# Minibinder substitutions against a Pseudomonas sigma 54-interacting transcriptional regulator

Target, the sigma 54-interacting transcriptional regulator: SGTGKELLARHIHRGSDRTGLFVSVNCGAISPTYADAELFGYAAGAHSGSASSRAGWFGSANGGTLYLDEIGDLPLPIQIKLLDALENDEVTRVGAQQPSPVDVRLVAATSIDLAQ

Starting binder: MLGVLLEKIGKKDGKIIYRLTFLDEDTGEVLEKIIAVAKDDKNYRFEFELSGKKITLSFKQVFLQ

Structure prediction before any mutation:
């Protein structure tokens, strides 16, 4: 995008000295049905037709920064899983029995209307 | 519209420390930065005052819908 929020998040990433990617995701564009797998990935065989695991947006941003805009658009169970990931520095892929460690700088963002 | 960024900046005594950055989405200007500490048993709510207005943010509902 080109919002002030994303620009600030990119500045945070550049100032962090992280060598990994800056991954920007608009949560409003994620299908609620697939949000778990898109964000956290899936283990081999957990997704229909998949022979290998997928990293998800968290895995893609490992060693870097994950910017999540409009996180309120995520289903509540996914938001809870996101909070657990922040607290424990680990993620559990869909179909996995144990979490995997991650090193992701998470920047979550939203817009609010103070007139209400 | 007010833009809000939330980032985990550390832990202290088992509690996650967050930085909240507020910006004017029309101009891109950073208006304020606040350091907040999430409580151990419920790390989902932040209460603070911005320009004289009391605001409650809930991570489960994500930034007051």
């Amino acid at each position: 995008s080109g919002t002030g929020k994303e620009l600030l998040a990119r500045h945070i990433h550049r100032g962090s000295d992280r060598t990994g990617l800056f991954v920007s995701v608009n949560c409003g564009a994620i299908s609620p049905t697939y949000a778990d797998a898109e964000l956290f990935g899936y283990a081999a065989g957990a997704h229909s037709g998949s022979a290998s695991s997928r990293a998800g947006w968290f895995g893609s941003a490992n060693g870097g920064t994950l910017y999540l805009d409009e996180i309120g658009d995520l289903p509540l169970p996914i938001q809870i899983k996101l909070l657990d990931a922040l607290e424990n520095d680990e993620v559990t892929r869909v179909g996995a029995q144990q979490p995997s460690p991650v090193d992701v700088r998470l920047v979550a963002a939203t817009s609010i209307d103070l007139a209400q | 519209m007010l833009g809000v960024l939330l980032e985990k900046i550390g832990k202290k005594d088992g509690k996650i420390i967050y930085r909240l950055t507020f910006l004017d989405e029309d101009t891109g200007e950073v208006l304020e930065k606040i350091i907040a500490v999430a409580k151990d048993d419920k790390n989902y709510r932040f209460e603070f005052e911005l320009s004289g207005k009391k605001i409650t943010l809930s991570f489960k509902q994500v930034f007051l819908q």

All structures and binding effects here were computed, and only experiments could confirm them.

## Mutant 1: leucine 5 to asparagine, glutamate 7 to asparagine, phenylalanine 63 to serine, leucine 64 to valine

These substitutions were predicted to weaken binding greatly, and no reliable complex emerged. On the binder's first strand, Leu5 had nestled among target Lys5, Leu8, Ala9, Val107 and Ala109, while Glu7 formed a salt bridge with target Arg105. In the terminal loop, Phe63 had touched target Ile71; Leu64 had no stable partner. Losing hydrophobic surface and a charge pair together was a plausible cause. The starting binder remained the working design.

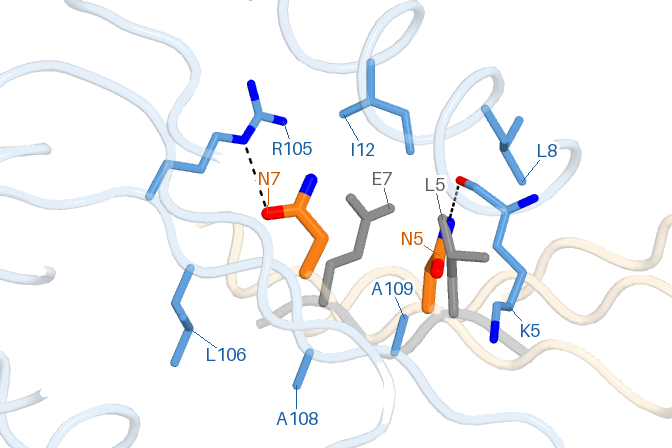
Leucine 5 and glutamate 7 to asparagine (old side chains gray, new ones orange), with target Lys5, Leu8, Ile12 and Arg105 in blue. These views use one predicted model apiece and draw its polar contacts as dashes; some don't hold up in repeat predictions, and the text doesn't count them.

## Mutant 2: leucine 2 to glutamine, glutamate 25 to arginine

This pair severely compromised predicted affinity and left the binder's placement uncertain. Leu2 had rested against target Ile112 and Leu114, a greasy patch less suited to glutamine. Binder Glu25, in a loop, had formed a salt bridge with target Lys5 and a hydrogen bond with Ser111, so arginine may have turned attraction into repulsion. Neither was kept.

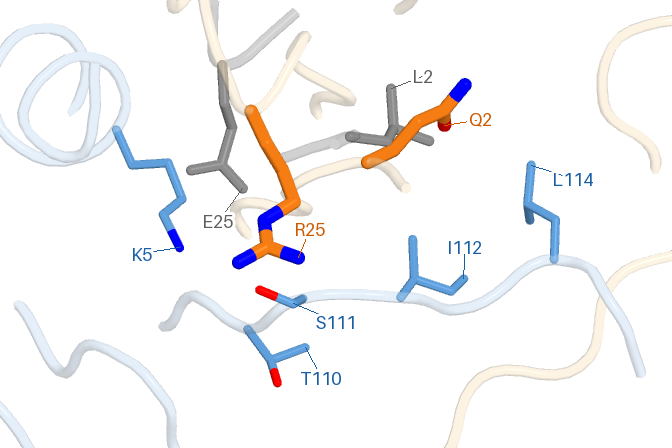
Leucine 2 to glutamine and glutamate 25 to arginine, near target Lys5, Ser111, Ile112 and Leu114.

## Mutant 3: leucine 2 to phenylalanine, arginine 19 to glycine, glutamine 61 to asparagine

Against the working design, the computed outcome was about flat, so nothing was adopted. Phe2 preserved the backbone hydrogen bond to target Ile112 and the packing on Ile112 and Leu114. Gly19 removed a second-strand positive charge near target Arg105, and Asn61 only grazed target Leu76. Binder Phe63 lost target Ile71, perhaps offsetting any electrostatic relief.

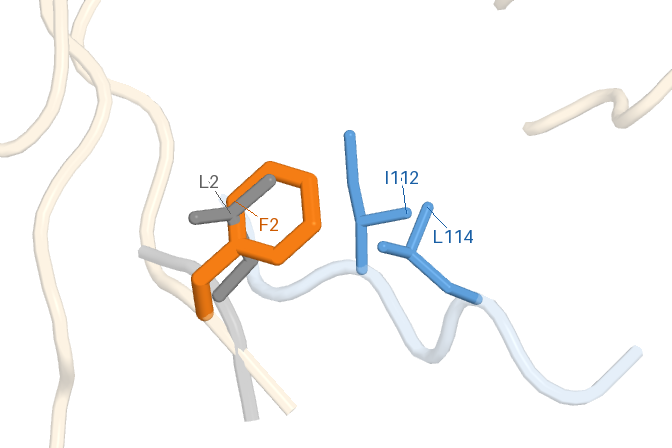
Leucine 2 to phenylalanine, beside target Ile112 and Leu114.

## Mutant 4: leucine 6 to phenylalanine, lysine 11 to arginine

These first-strand substitutions were expected to leave binding roughly unchanged. Phe6 retained the backbone hydrogen bond to target Ala108 and added packing there. Where Lys11 had only brushed target Glu87, Arg11 hydrogen-bonded to its backbone and formed a salt bridge with Asp89. The added contacts did not explain the neutral result, and the working design stood.

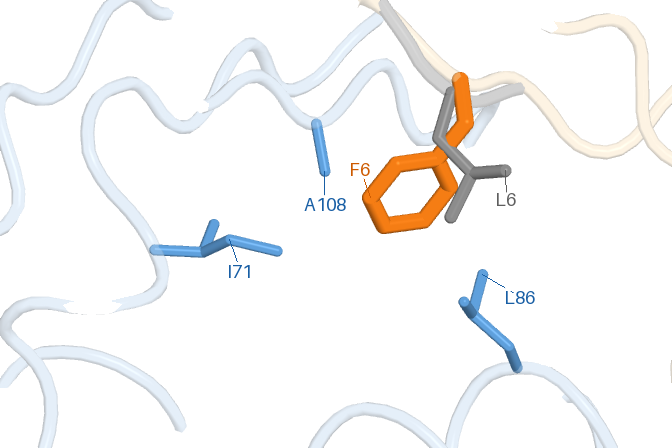
Leucine 6 to phenylalanine, near target Ile71, Leu86 and Ala108.

## Mutant 5: valine 4 to asparagine, glutamate 7 to phenylalanine

The two substitutions compromised predicted affinity, gave no dependable structure and were dropped. Val4 had paired its backbone with target Thr110 and leaned on Ile112. Asparagine favors strands less than valine does, which might have loosened that pairing. Phe7 could not have reproduced the salt bridge to target Arg105, although either change could have been responsible.

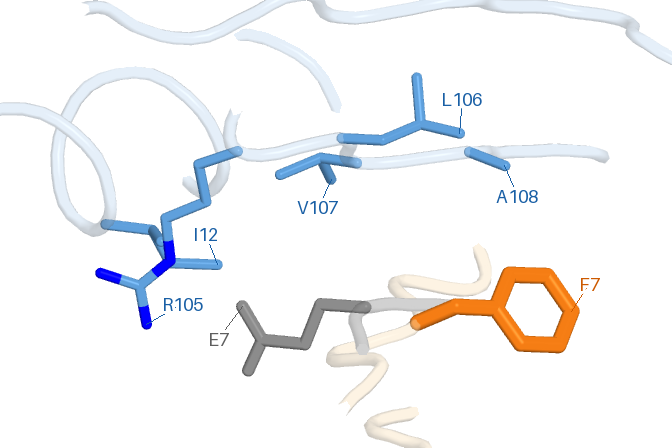
Glutamate 7 to phenylalanine, overlaid on the earlier pose near target Ile12, Arg105 and Val107.

## Mutant 6: leucine 2 to isoleucine, valine 4 to tyrosine, valine 62 to tyrosine, glutamine 65 to serine

Compared with the working design, this set came out negative for computed binding, with no clear docking position. Leu2 and Val4 had both covered target Ile112, Val62 had contacted target Ile71, and Gln65 had skimmed target Gly72. Bulky tyrosines may have crowded spaces that suited valine. The set was discarded.

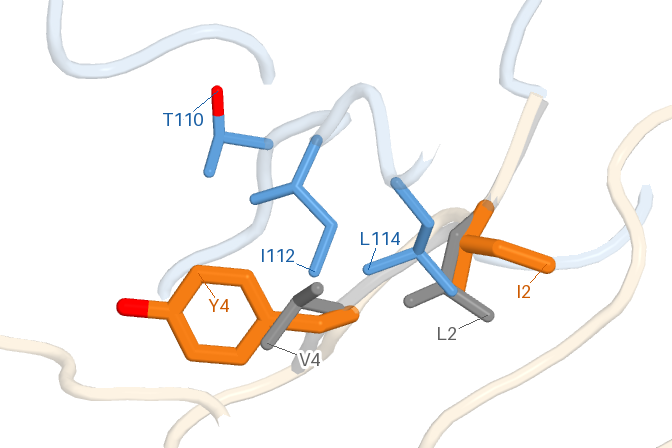
Valine 4 to tyrosine and leucine 2 to isoleucine, near target Thr110, Ile112 and Leu114.

## Mutant 7: leucine 6 to isoleucine, lysine 60 to threonine, valine 62 to threonine

These changes left predicted binding about the same and were not retained. Ile6 added packing on target Ala108 to the existing backbone bond. Thr60 kept lysine's contact with target Leu76 and gained a backbone hydrogen bond to Gln79, while Thr62 shifted from target Ile71 to Ile112. Binder Leu5 lost target Ala109. The interface seemed to have rearranged without net benefit.

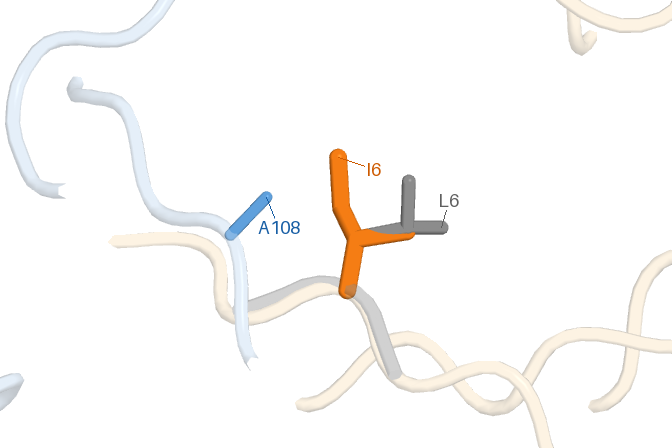
Leucine 6 to isoleucine, beside target Ala108.

## Mutant 8: valine 62 to leucine, phenylalanine 63 to arginine

This pair largely spared modelled affinity, and the working design stayed. Leu62 held target Ile71 and also reached Thr110. Arg63 gave up Ile71 and made only glancing contacts around target Gly72, Leu76 and Gln79. Phe63 had touched little of the target in this background, which may have made it replaceable.

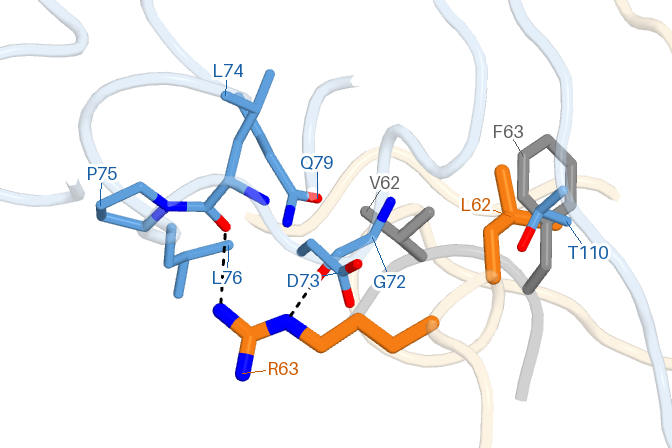
Phenylalanine 63 to arginine and valine 62 to leucine, with the old binder overlaid on the new pose near target Gly72, Leu76, Gln79 and Thr110.

## Mutant 9: leucine 5 to glutamine, valine 62 to isoleucine

The computed outcome against the working design was positive, and this mutant replaced it. Gln5 still lay against target Leu8, Ala9 and Val107, and added a hydrogen bond to the backbone of target Lys5. Its methylene groups apparently preserved some of leucine's packing. Ile62 sat only loosely near target Ile71, Thr110 and Ile112. Elsewhere, binder Phe63 gained target Leu82, Lys42 replaced Tyr44 against target Leu83, and Leu2 stopped packing on target Ile112. Neither substitution could be credited alone.

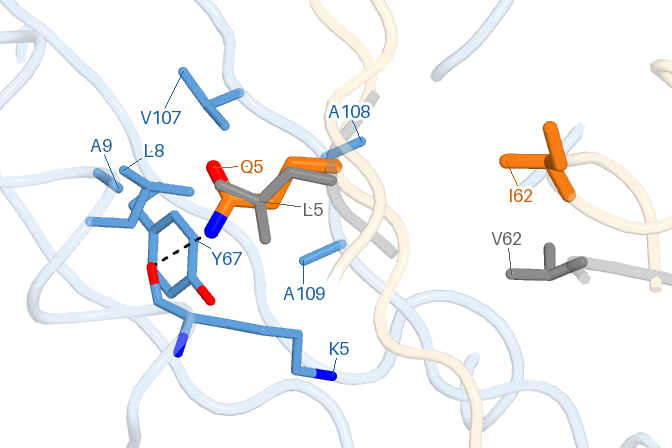
Leucine 5 to glutamine and valine 62 to isoleucine, with target Lys5, Leu8, Ala9 and Val107.

## Mutant 10: leucine 6 to isoleucine, glutamate 7 to arginine, phenylalanine 22 to leucine

Together these were predicted to strengthen binding, and all entered the working design. Ile6 again packed on target Ala108, which binder Phe63 now reached while releasing Leu82. Arg7 gave up the salt bridge to target Arg105 and lay against Val107, so that charge pair was evidently dispensable. Binder Arg19 no longer sat close to target Arg105. Position 22, on the second strand, had no lasting target contact either way. Better packing around target Ala108 was one possible explanation, though Ile6 had brought no overall gain in mutant 7.

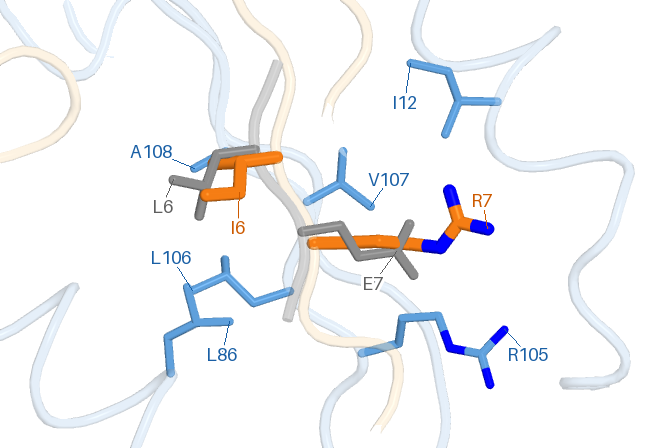
Glutamate 7 to arginine and leucine 6 to isoleucine, near target Arg105, Val107 and Ala108.

## Mutant 11: lysine 8 to arginine, phenylalanine 59 to lysine

This pair sharply compromised predicted affinity, yielded no trustworthy complex and was set aside. Lys8 had packed against target Leu86, hydrogen-bonded to its backbone and formed a salt bridge with Asp89. Loop residue Phe59 had covered target Leu83. Since Arg8 conserved the charge, placing lysine against that hydrophobic helix surface seemed the likelier problem.

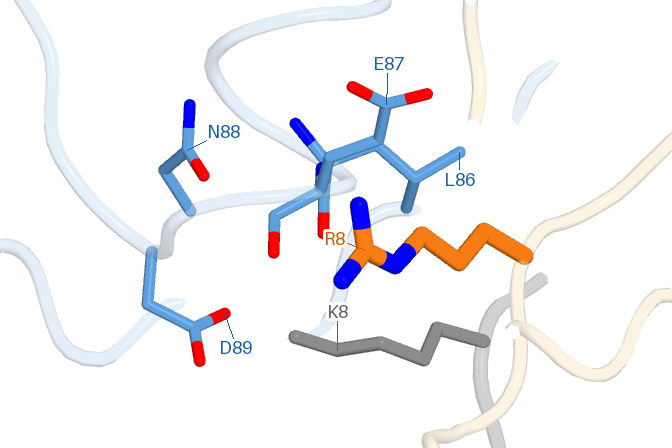
Lysine 8 to arginine, overlaid on the earlier pose near target Leu86, Glu87 and Asp89.

## Mutant 12: leucine 2 to serine, tyrosine 18 to leucine, phenylalanine 63 to leucine, glutamine 65 to phenylalanine

Against the working design, computed binding fell steeply and the pose was unresolved. Leu2 had contacted target Leu114, and Tyr18 target Leu86. Phe63 by now spanned target Ile71, Leu83, Leu86 and Ala108, while Gln65 hydrogen-bonded to target Gln79 and Thr110. Shrinking several packing residues while removing a polar side chain probably cost too much. None was kept.

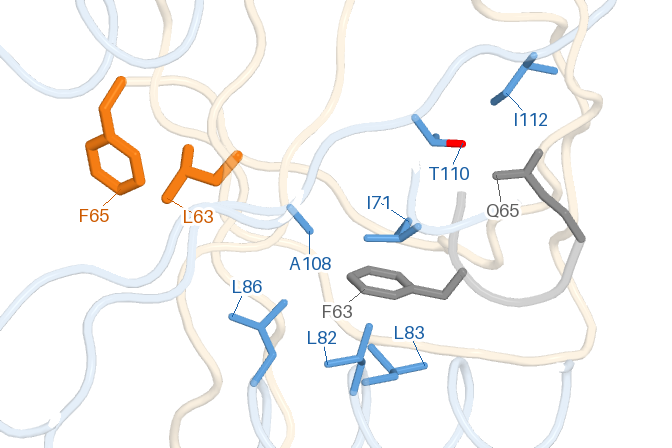
Phenylalanine 63 to leucine and glutamine 65 to phenylalanine, overlaid on the earlier pose near target Ile71, Leu83, Leu86 and Thr110.

## Mutant 13: isoleucine 16 to lysine, leucine 57 to isoleucine, phenylalanine 63 to isoleucine, leucine 64 to tryptophan

These substitutions were expected to weaken binding greatly, and the binder could not be placed with confidence. Ile16 had touched target Glu87, Leu57 target Ile112, and Leu64 target Leu76. Isoleucine may have been too short to fill the space around binder Phe63, but the other changes clouded that inference. The working design stood.

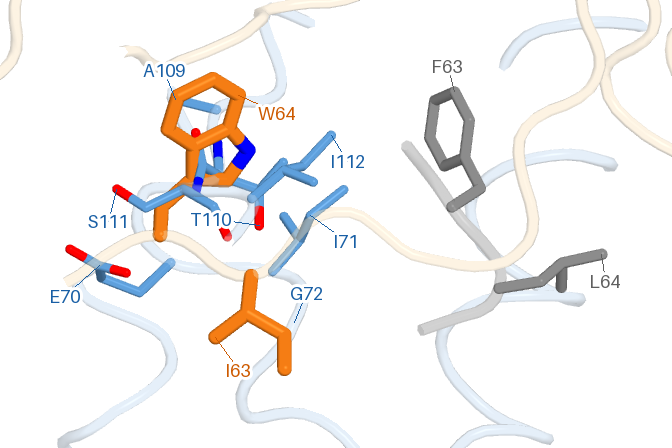
Phenylalanine 63 to isoleucine and leucine 64 to tryptophan, overlaid on the earlier pose near target Ile71, Thr110 and Ile112.

## Mutant 14: glutamine 5 to leucine, glutamine 65 to arginine

The pair heavily compromised modelled affinity and was rejected. Gln5 had been packing only on target Leu8, and leucine restored the broader original contacts. Arg65 formed a salt bridge with target Glu70 but lost the hydrogen bonds to Gln79 and Thr110. Binder Ile6 stopped packing on target Ala108, and Phe63 lost target Leu86. These losses may have outweighed the gains.

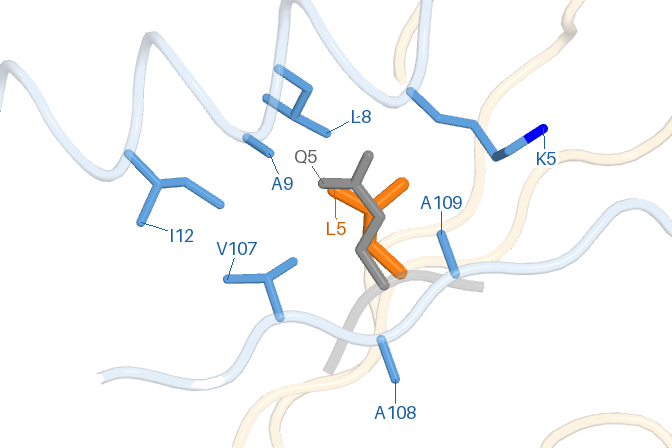
Glutamine 5 to leucine, among target Lys5, Leu8, Ala9, Val107 and Ala109.

## Mutant 15: leucine 2 to histidine, valine 4 to isoleucine, phenylalanine 63 to methionine

The computed outcome was strongly negative, so the working design was unchanged. His2 and Ile4 preserved their predecessors' backbone bonds and packing. Met63, however, kept only target Leu83, losing Ile71, Leu86 and Ala108. Binder Ile6, Lys8 and Leu57 also lost packing, and Glu25 approached the like charge of target Glu70. The pattern suggested, without proving, that the aromatic ring had been supporting the wider interface.

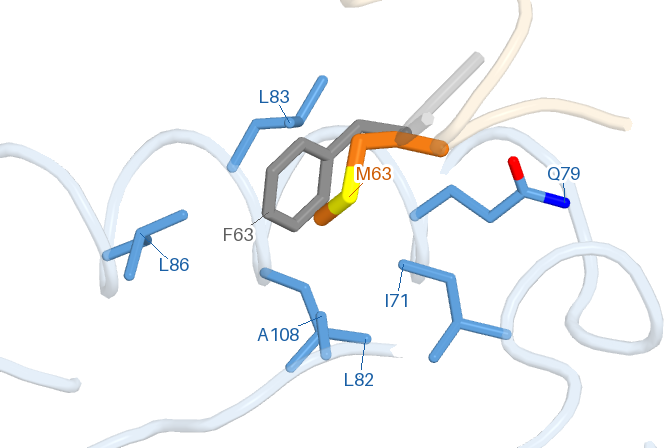
Phenylalanine 63 to methionine, near target Ile71, Leu83, Leu86 and Ala108.

## Mutant 16: leucine 2 to isoleucine, glutamine 5 to leucine, phenylalanine 59 to proline, glutamine 65 to arginine

This combination was predicted to weaken binding severely and was not adopted. Ile2 added packing on target Ile112, and Leu5 again broadened its contacts. Pro59 abandoned target Leu83, which binder Tyr44 picked up, and Arg65 made no hydrogen bond to the target. Binder Tyr18 and Phe63 both left target Leu86, and Ile6 stopped packing on target Ala108. The resemblance to mutant 14 suggested a shared loosening of this region.

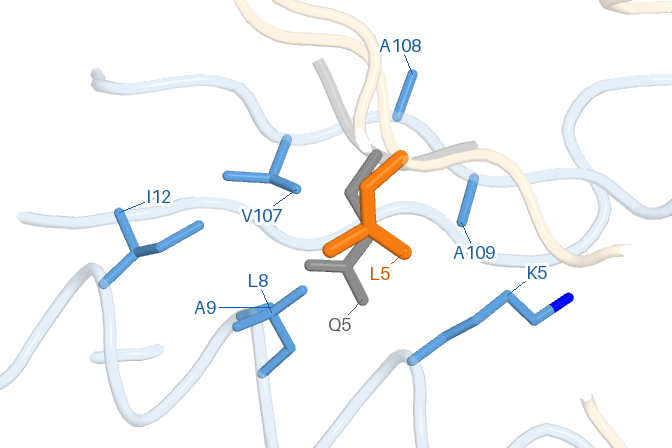
Glutamine 5 to leucine, near target Lys5, Leu8, Ala9 and Val107.

## Mutant 17: glutamine 5 to leucine, alanine 38 to proline, isoleucine 55 to valine, glutamine 65 to arginine

These substitutions boosted predicted affinity and became the working design. Leu5 packed on target Lys5, Leu8, Ala9 and Val107. Arg65 this time retained the hydrogen bond to target Thr110 and packed against it. Binder Phe63 gained target Leu82, Leu23 gained target Gly4, and Val30 gained target Leu8.

Only Pro38 and Val55 distinguished this mutant from mutant 14, so one or both reversed the outcome. Their own contacts did not explain it: third-strand position 38 had no persistent target partner, and fifth-strand Val55 simply kept isoleucine's contact with target Leu114. An indirect effect on the binder's shape seemed possible.

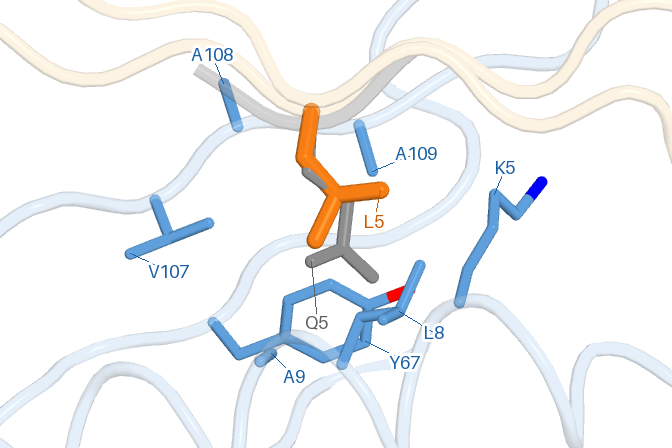
Glutamine 5 to leucine, with target Lys5, Leu8, Ala9, Tyr67 and Val107.

## Mutant 18: arginine 7 to lysine, leucine 64 to phenylalanine

Against the working design, this pair was negative for computed binding and was dropped. Lys7 kept target Ile12 and Val107 but brought its positive charge close to Arg105. Phe64 retained packing on target Leu76, Gln79 and Ile80 and added Leu83, yet lost the backbone hydrogen bond to Gln79. Repulsion, the missing bond or both may have outweighed the extra packing.

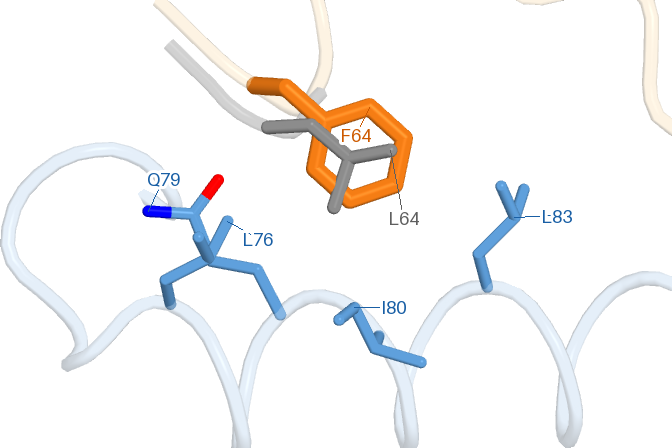
Leucine 64 to phenylalanine, against target Leu76, Gln79, Ile80 and Leu83.

## The resulting design

Mutant 17 was the best overall, with a confidently modelled interface and far better predicted binding than the starting binder. It carried the new residues Ile6, Arg7, Leu22, Pro38, Val55, Ile62 and Arg65, with position 5 back at leucine.

Final sequence: MLGVLIRKIGKKDGKIIYRLTLLDEDTGEVLEKIIAVPKDDKNYRFEFELSGKKVTLSFKQIFLR

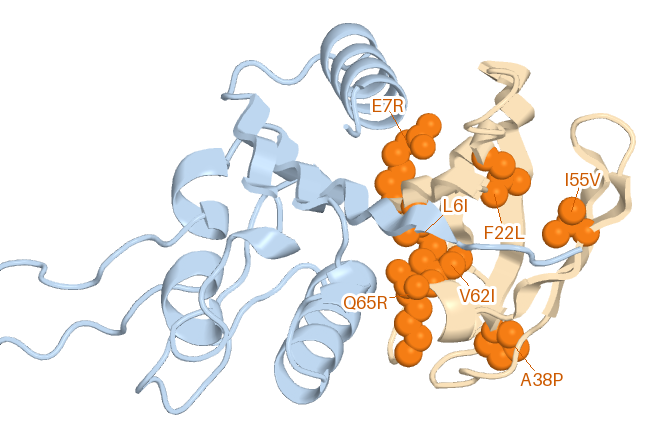
The final complex, with the target pale blue, the binder pale orange and side chains that differ from the start as orange spheres.

## What this target wants from a binder

The predictions favored a strand whose backbone paired with target Ile112, Thr110 and Ala108 through binder positions 2, 4 and 6. Hydrophobic side chains suited these positions, with leucine, valine and isoleucine in the best design. Position 5 accepted leucine or glutamine against target Leu8, depending on background. Position 7 could pack on target Ile12 and Val107 without needing a salt bridge.

The models also favored hydrophobic cover from the terminal loop: Phe63 across target Ile71, Leu82, Leu83, Leu86 and Ala108, Phe59 on target Leu83, and Leu64 on target Leu76 and Ile80. Polar support came from binder Lys8 with target Asp89, Glu25 with target Lys5, and glutamine or arginine at position 65 hydrogen-bonded to target Thr110.

The predictions argued against replacing Phe59 or a well-seated Phe63, putting polar residues at positions 2 or 4, reversing the charge of Glu25, or bringing a positive charge close to target Arg105. Each warning came from combined substitutions and remained an inference. Extra contacts alone did not ensure better predicted binding, and the same substitutions could fare very differently when the rest of the binder changed.